User: The target is a peptidase propeptide and YPEB domain-containing protein from Hyphomicrobiales, possibly just one domain of it.

Target sequence: MVTLRISAVLFATALALSGTGTALAQGCLSPGEARQAVQNGEAISLSQVRGNLPGDVVSAQLCHGGGGLVYVVNVLGAGGKVERLQIDARSGAIAGR

Starting nanobody: EVQLVESGGGVVQPGGSLRLSCAASGFTVSSKVMYWYRQAAGIERELIASILRSGSTYYVDSVKGRFTISRDNSENTMYLQMNSLRAEDTGLYYCASMRDRPSRNREKSYYWGQGTLVTVSS

Co-folded model of the target and the binder:
């Protein structure tokens, strides 16, 4: 009567999990990614960056640079002039390359 | 006025040790981030170590484990202890501290010492 068909073609569809493999190298880190980089010891905290710079930090963002992570900061200086700096996120030094 | 004066450079064989000093005046060494840079012939100055105001330290990979940055507030001096020296460590060593008005031009953003020469040769 019935033919036994073992068409268990488990063409197990590889569930393409779009996971953490997203391209992190698109420039700047999200706030969550930046917090994680600080927690992992890959960057000094933003509060350390602010504490190490003269003037008021108007804006700061952790980004990928040519030599690793950098903070791109805008600092309000004397006379109301804004200076845009790149600060190496591990050393706290002004990126000079 | 701010002044930085390096000393302690000299000629040493590979594997040897030197301690560099950076005597500061015009500010307290713990009140600023301080840096050691080195310059080999024909190359731009490169950062090798820093000490943050918190006391946290950073080293580039090529010196990590061999060099130690420190400071002594009573002497108002920063130090660089260099162990296991290699030929590639040869160069002019500078200490630096950030000016009150930094810019994206690194050379204009720091006070610099005159440098002390370290030569590692057999």
């Amino acid at each position: 009567m019935v033919t036994l068909r073992i068409s268990a073609v488990l063409f197990a569809t590889a569930l393409a999990l779009s996971g953490t493999g997203t391209a992190l190298a698109q420039g700047c880190l999200s706030p969550g990614e930046a917090r994680q980089a600080v927690q992992n010891g890959e960057a000094i905290s933003l509060s350390q960056v602010r504490g190490n710079l003269p003037g008021d930090v108007v804006s700061a963002q952790l980004c990928h640079g040519g030599g690793g992570l950098v903070y791109v900061v805008n600092v309000l200086g004397a006379g109301g002039k804004v200076e845009r700096l790149q600060i190496d996120a591990r050393s706290g030094a002004i990126a000079g390359r | 006025e701010v002044q930085l004066v390096e000393s302690g450079g000299g000629v040493v064989q590979p594997g040897g040790s030197l301690r560099l000093s950076c005597a500061a005046s015009g500010f307290t060494v713990s009140s600023k981030v301080m840096y050691w840079y080195r310059q080999a012939a024909g190359i731009e100055r490169e950062l090798i170590a820093s000490i943050l105001r918190s006391g946290s330290t950073y080293y580039v990979d090529s010196v990590k484990g061999r060099f130690t940055i420190s400071r002594d507030n009573s002497e108002n001096t920063m130090y660089l202890q260099m162990n296991s020296l290699r030929a590639e460590d040869t160069g002019l060593y500078y200490c630096a501290s950030m000016r009150d008005r930094p810019s994206r031009n690194r050379e204009k953003s720091y006070y610099w010492g005159q440098g002390t020469l370290v030569t590692v040769s057999s």

Where does this binder sit?

Model: It covers a patch that includes the target's helical G51 and N52, strand residue L85, and loop residues I44, L53, P54 and R90 through I94. Numbering is sequential along each chain, without an antibody scheme. All structures and outcomes here are computed predictions, and no binding has been measured.

User: The first round is R to Y at position 99 of the binder. What happens?

Model: R99, in CDR3, only grazes the target's P54. The variant comes out far behind in the prediction, with no reliable placement on the target. So faint a contact doesn't explain the drop. The starting sequence remains the working design.

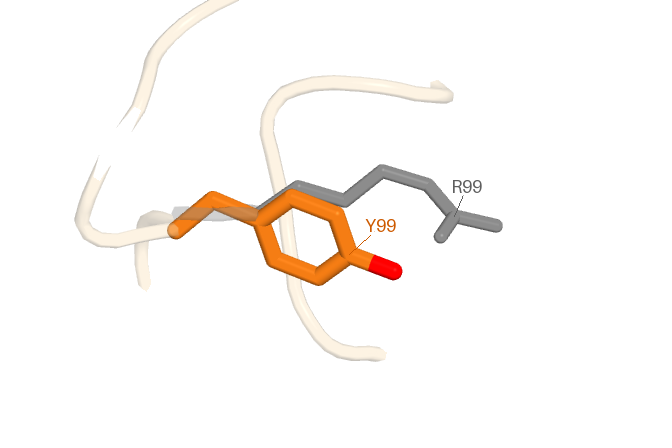
R to Y at position 99, with the old side chain gray and the new one orange; target residues, blue in close-ups, are too distant to appear here. Only one of the repeated predictions is pictured each time, with dashes for its possible hydrogen bonds; only those that persist from model to model count as bonds in the text.

User: What about V to A at position 33 with M to P at position 98?

Model: V33 in CDR1 rests against the target's N52, and M98 in CDR3 against L53, P54 and I94. The prediction is about level, so the working design stays. The binder sits differently, however, with A33 on the target's E42 and P98 just reaching G41 and R90. The tie therefore says little about how either replacement suits the original arrangement.

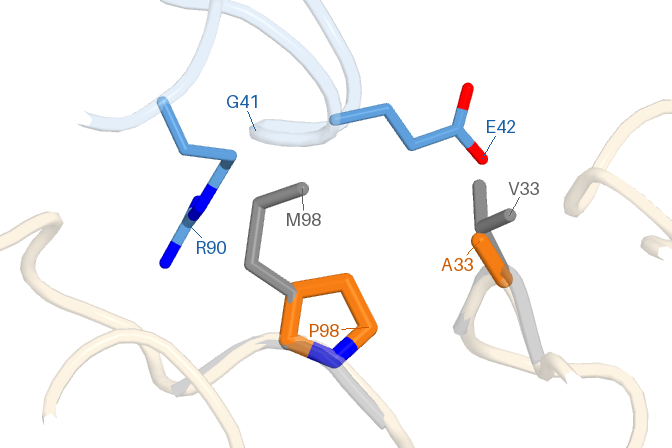
V to A at position 33 and M to P at position 98, with target G41, E42 and R90.

User: And Y to F at position 35 with R to A at position 104?

Model: Y35 in CDR1 lies against the target's G92 and A93, hydrogen bonding to the G92 backbone, while R104 in CDR3 brushes R84 and L85. This pair is more likely to bind, by the model, and enters the working design. F35 keeps the packing without the bond, A104 skims target residues E83 to L85, and the binder's L52 gains contact with N52. The hydroxyl seems dispensable, though neither replacement can be credited alone.

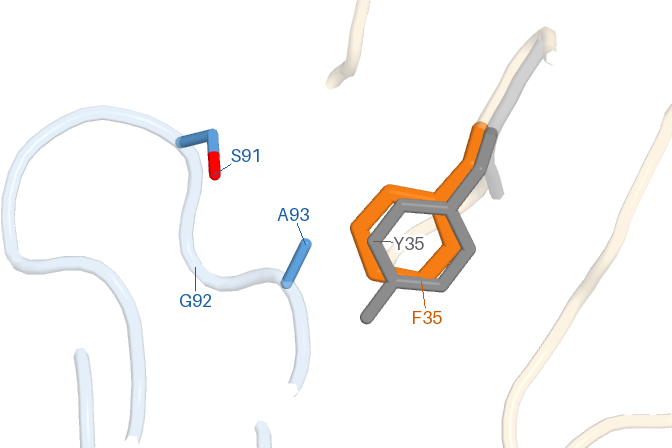
Y to F at position 35, with target S91, G92 and A93.

User: How about R to H at position 53 with Y to E at position 58?

Model: Both are in CDR2. R53 hydrogen bonds to the target's G51 backbone and, through its own backbone, to N52. Y58 bonds to the target's R90 and leans on R90 and S91. The prediction puts this variant far behind, and finds no dependable pose. Shortening one side chain and removing the other's ring may cost more than an acid near R90 could repay.

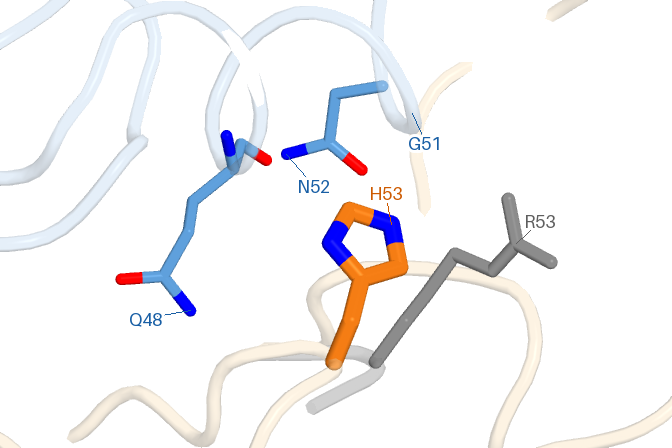
R to H at position 53, with target Q48, G51 and N52.

User: What comes of S to H at position 54 with D to R at position 100?

Model: S54 in CDR2 scarcely reaches the target's Q48, and D100 in CDR3 scarcely reaches P54. The variant comes out ahead in the prediction and becomes the working design. H54 packs against Q48 and hydrogen bonds to it, R100 grazes P54 and G55, and the binder's M98 loses contact with I94. Histidine's longer reach is a plausible reason, but the charge reversal may also contribute.

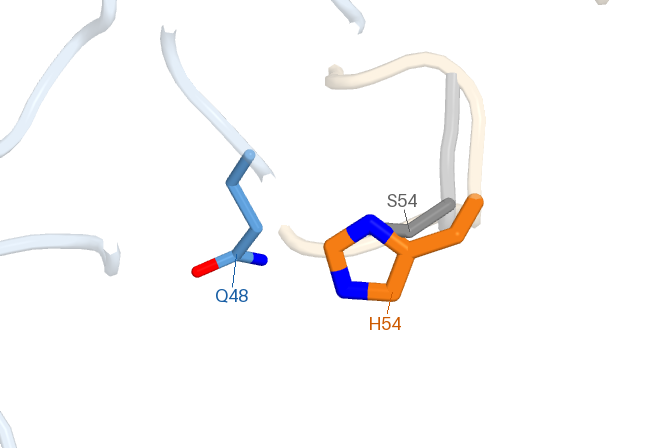
S to H at position 54, with target Q48.

User: Next is R to P at position 101 with Y to A at position 110.

Model: In CDR3, R101 lies on the target's G77 and A78, while Y110 covers I94 and hydrogen bonds to its backbone. By the model, this variant is much less likely to bind. It has no convincing placement. Both sets of contacts are probably disrupted, and proline may distort the loop, but this round cannot separate the effects.

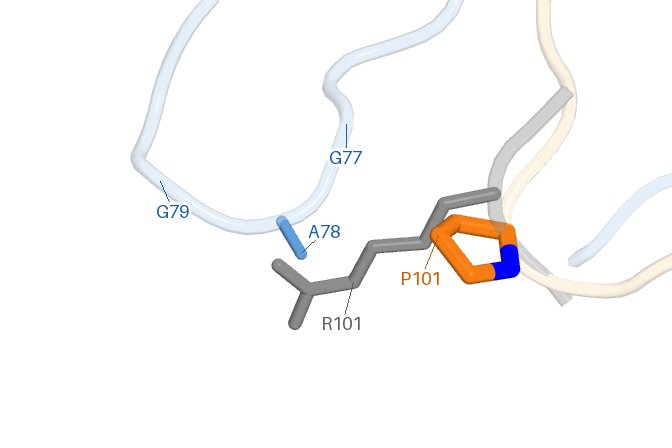
R to P at position 101, with target G77, A78 and G79.

User: What does V to N at position 33 do?

Model: V33 sits against the target's N52. The replacement falls behind in the prediction. N33 hydrogen bonds to the target backbone at Q48 and V49, and the binder's M98 regains I94, but its L52 and R53 lose their contacts with N52. The new bonds apparently don't make up for the disturbed fit there.

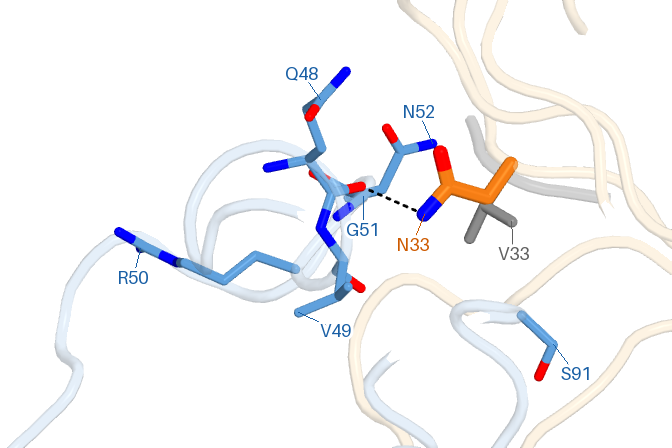
V to N at position 33, with target Q48, V49 and N52 among those drawn.

User: And S to Y at position 50 with S to T at position 103?

Model: S50 in CDR2 hydrogen bonds to the target's S91 backbone, and S103 in CDR3 lightly touches E83, L85 and I94. The pair lands far behind in the prediction, without a trustworthy pose. A ring probably crowds the space that serine fits, although threonine's part isn't isolated.

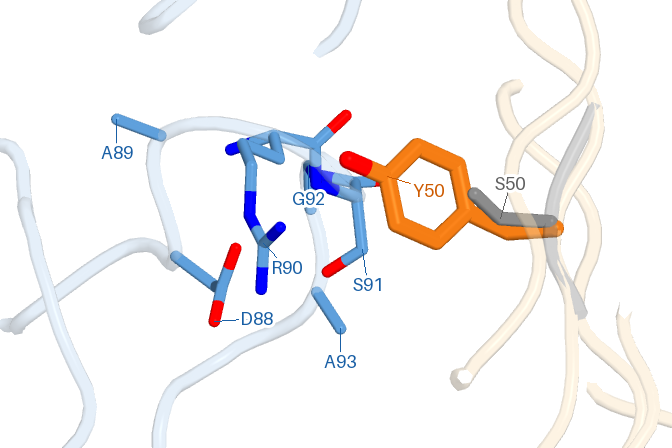
S to Y at position 50, with target residues D88 through A93.

User: What about R to Y at position 53 with A to R at position 104?

Model: R53 bonds to the target's G51 backbone and both bonds to and rests on N52, while A104 skims E83 to L85. Binding is much less likely, by the model. Y53 keeps the backbone bond to N52 but merely packs against G51, and R104 makes only faint contacts. The binder's V33 and S56 gain bonds to N52 and Q48, yet H54 loses its Q48 bond, L47 leaves A93 and R106 leaves I94. Losing arginine's bond to G51 may matter, as may undoing the earlier replacement at 104.

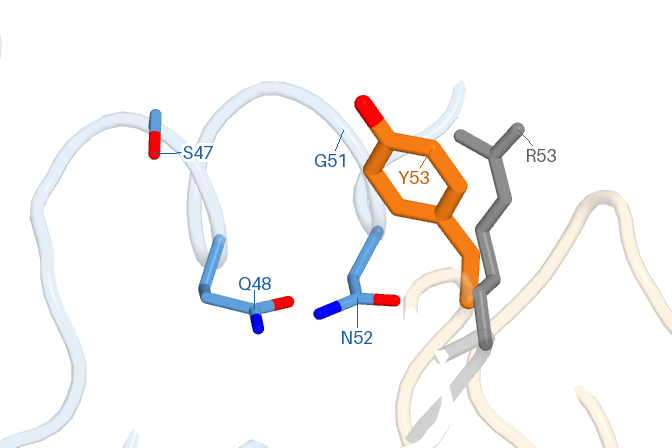
R to Y at position 53, with target S47, Q48, G51 and N52.

User: How does R to F at position 99 fare?

Model: R99 still has only a glancing contact with the target's P54. Phenylalanine comes out far behind in the prediction and, like tyrosine, leaves the binder with no reliable placement. An aromatic ring here may upset the shape of CDR3, though the contacts offer no explanation.

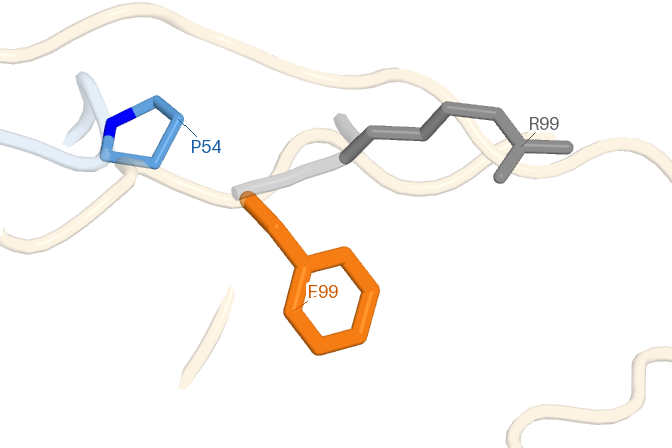
R to F at position 99, with target P54.

User: And Y to R at position 58?

Model: Y58 hydrogen bonds to the target's R90 and lies against R90 and S91. The model makes this variant much less likely to bind. R58 still touches both and bonds to the R90 backbone, while the binder's R53 gains packing on G51 and R101 loses G77. Placing a positive charge beside R90 is a likely cost, on top of losing the ring.

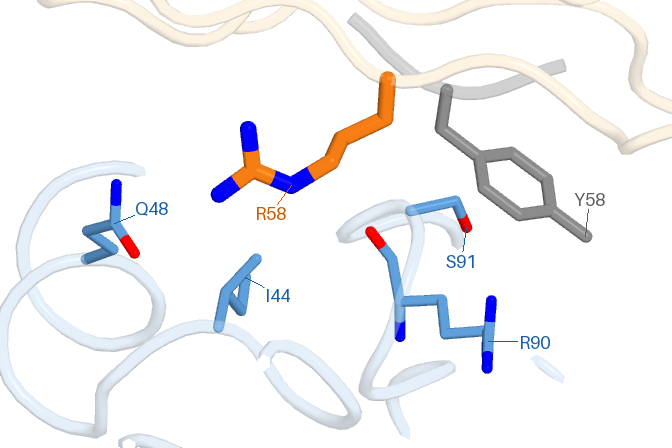
Y to R at position 58, with target I44, Q48, R90 and S91.

User: What follows from R to F at position 100 with R to N at position 101?

Model: R100 brushes the target's P54 and G55, and R101 rests on G77 and A78. In the prediction, the pair comes out behind. F100 now lies against all four, but N101 only grazes P54. The binder's P102 loses P54, although R53 and M98 gain packing on G51 and I94. Covering G77 and A78 from position 100 may be a poor substitute for doing so from 101.

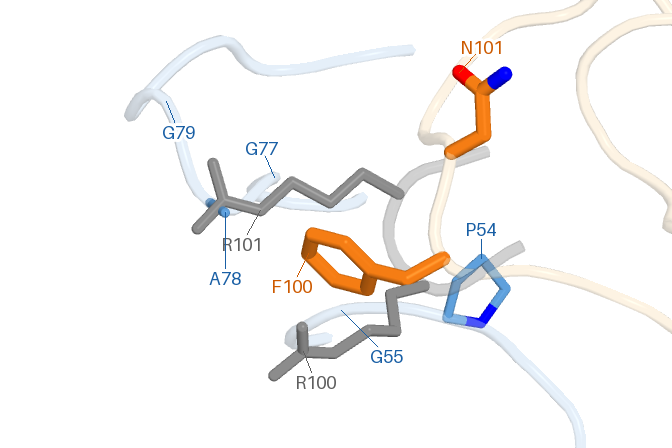
R to F at position 100 and R to N at position 101, with target P54, G55 and G77 through G79.

User: The next round pairs M to I at position 98 with R to K at position 99.

Model: M98 contacts the target's L53 and P54, and R99 just reaches P54. The variant is about as likely to bind, by the model, and isn't carried forward. I98 rests on L53 and I94, and K99 grazes P54. The binder's R100 gains P54 and a backbone bond with G55, while P102 loses P54. Keeping a hydrophobe at 98 and a positive charge at 99 seems tolerable.

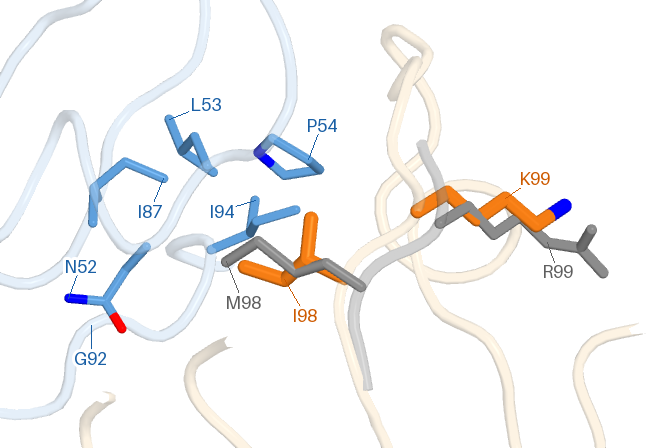
M to I at position 98 and R to K at position 99, with target residues including L53, P54 and I94.

User: What about R to H at position 101?

Model: R101 lies against the target's G77 and A78. Histidine comes out ahead in the prediction and joins the working design. It touches the same residues, so the contacts alone don't explain the gain. Perhaps a compact ring settles on these small residues better than a long, flexible chain.

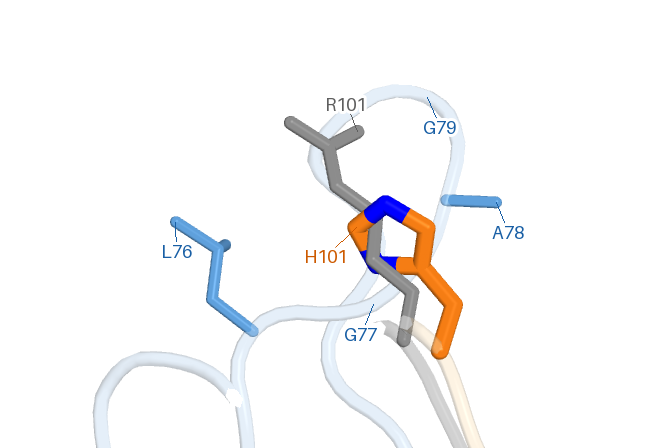
R to H at position 101, with target L76 through G79.

User: And R to V at position 100 with H to V at position 101?

Model: R100 skims the target's P54, and H101 covers G77 and A78. With both valines, the design is far less likely to bind, by the model. Each only brushes P54. Losing the packing on G77 and A78 is a likely cause, though adjacent branched side chains could also strain the loop.

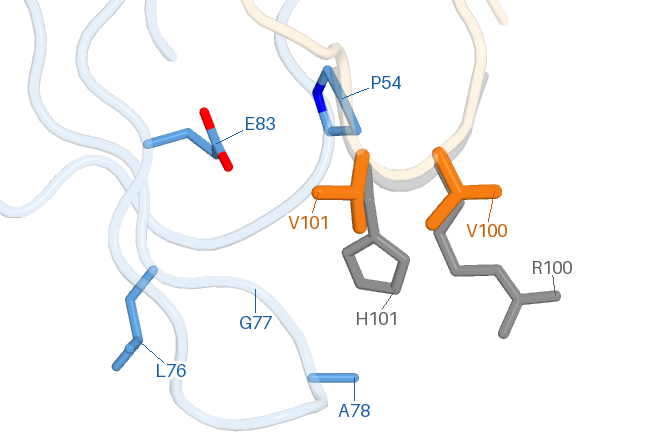
R to V at position 100 and H to V at position 101, with target P54, L76, G77, A78 and E83.

User: What does Y to A at position 110 do alone?

Model: Y110 lies on the target's I94 and hydrogen bonds to its backbone. The prediction places this variant far behind, with no credible pose. Alanine has neither the ring nor the hydroxyl, which suggests that tyrosine is an anchor. Its loss could by itself account for the earlier result with proline at 101.

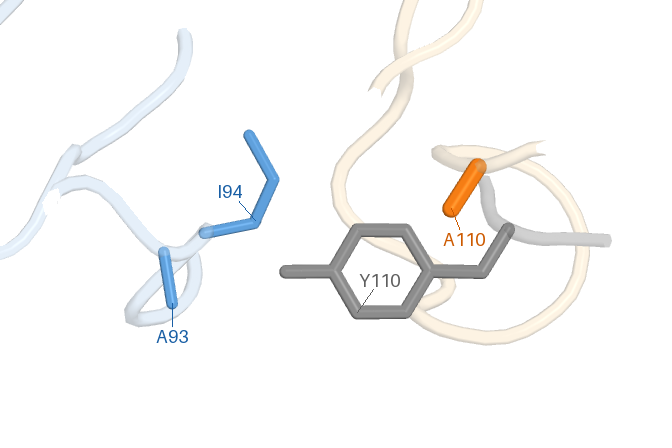
Y to A at position 110, with target A93 and I94.

User: How about Y to Q at position 58?

Model: Y58 packs against the target's R90 and S91 and bonds to R90. Glutamine is less likely to bind, by the model. It keeps the packing but loses the bond. The setback is smaller than with arginine, consistent with tyrosine fitting well here and positive charge adding a penalty.

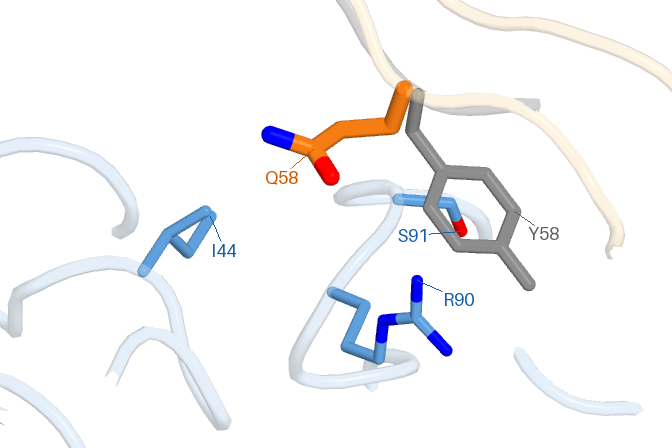
Y to Q at position 58, with target I44, R90 and S91.

User: And R to G at position 99?

Model: R99 makes only its marginal contact with the target's P54. Glycine comes out behind in the prediction. It still grazes P54, but other contacts shift: the binder's P102 gains V75 and G77, H101 loses A78, L52 loses N52, and R53 trades its N52 bond for packing on G51. Added flexibility may let CDR3 rearrange.

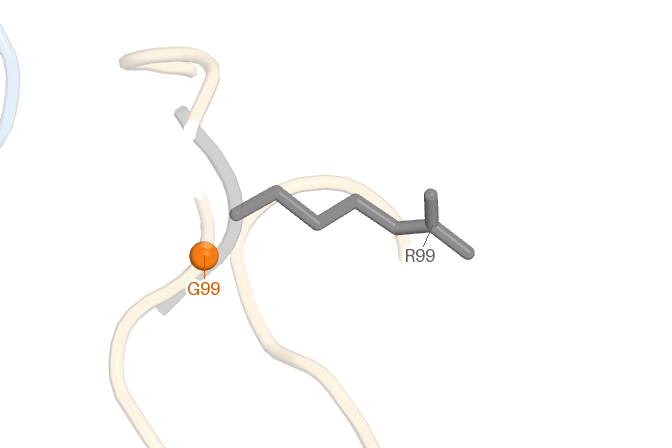
R to G at position 99, with no target residue near enough to draw.

User: Which design is best overall?

Model: It carries Y to F at position 35, S to H at position 54, D to R at position 100, R to H at position 101 and R to A at position 104. It comes out far ahead of the start in the prediction, with a confidently modelled interface.

Final sequence: EVQLVESGGGVVQPGGSLRLSCAASGFTVSSKVMFWYRQAAGIERELIASILRHGSTYYVDSVKGRFTISRDNSENTMYLQMNSLRAEDTGLYYCASMRRHPSANREKSYYWGQGTLVTVSS

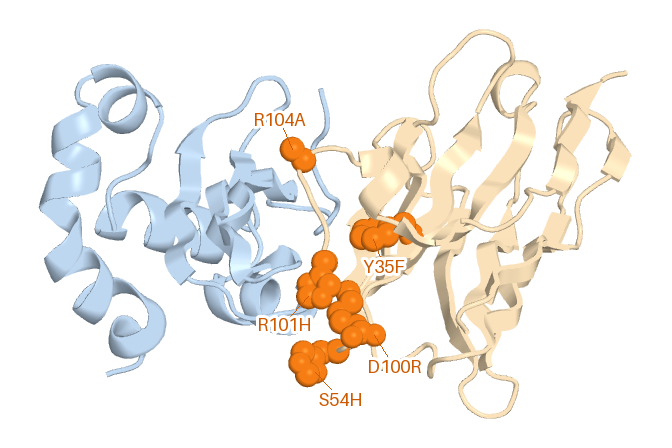
The whole final complex, with the target pale blue, the binder pale orange and side chains that differ from the start as orange spheres.

User: What does this target want from a binder?

Model: Along the target's R90 to I94 loop, the predictions favor aromatic binder residues: Y58 at R90, F35 over G92 and A93, and Y110 on I94. Small S50 appears to suit the S91 backbone.

At the target's helix, they favor V33 and L52 against N52, with R53 bonding to G51. H54 can reach Q48, though that contact isn't prominent in the final model, and its benefit, like those of F35, R100 and A104, is never isolated.

In CDR3, they favor a hydrophobe at 98 near the target's L53 and I94, histidine at 101 on G77 and A78, and a long, positive side chain at 99 despite its scant contact.

They disfavor aromatics or glycine at 99, asparagine at 33, arginine or glutamine at 58 and alanine at 110. Paired replacements also suggest avoiding bulk at 50, rings at 53 and short side chains at 101.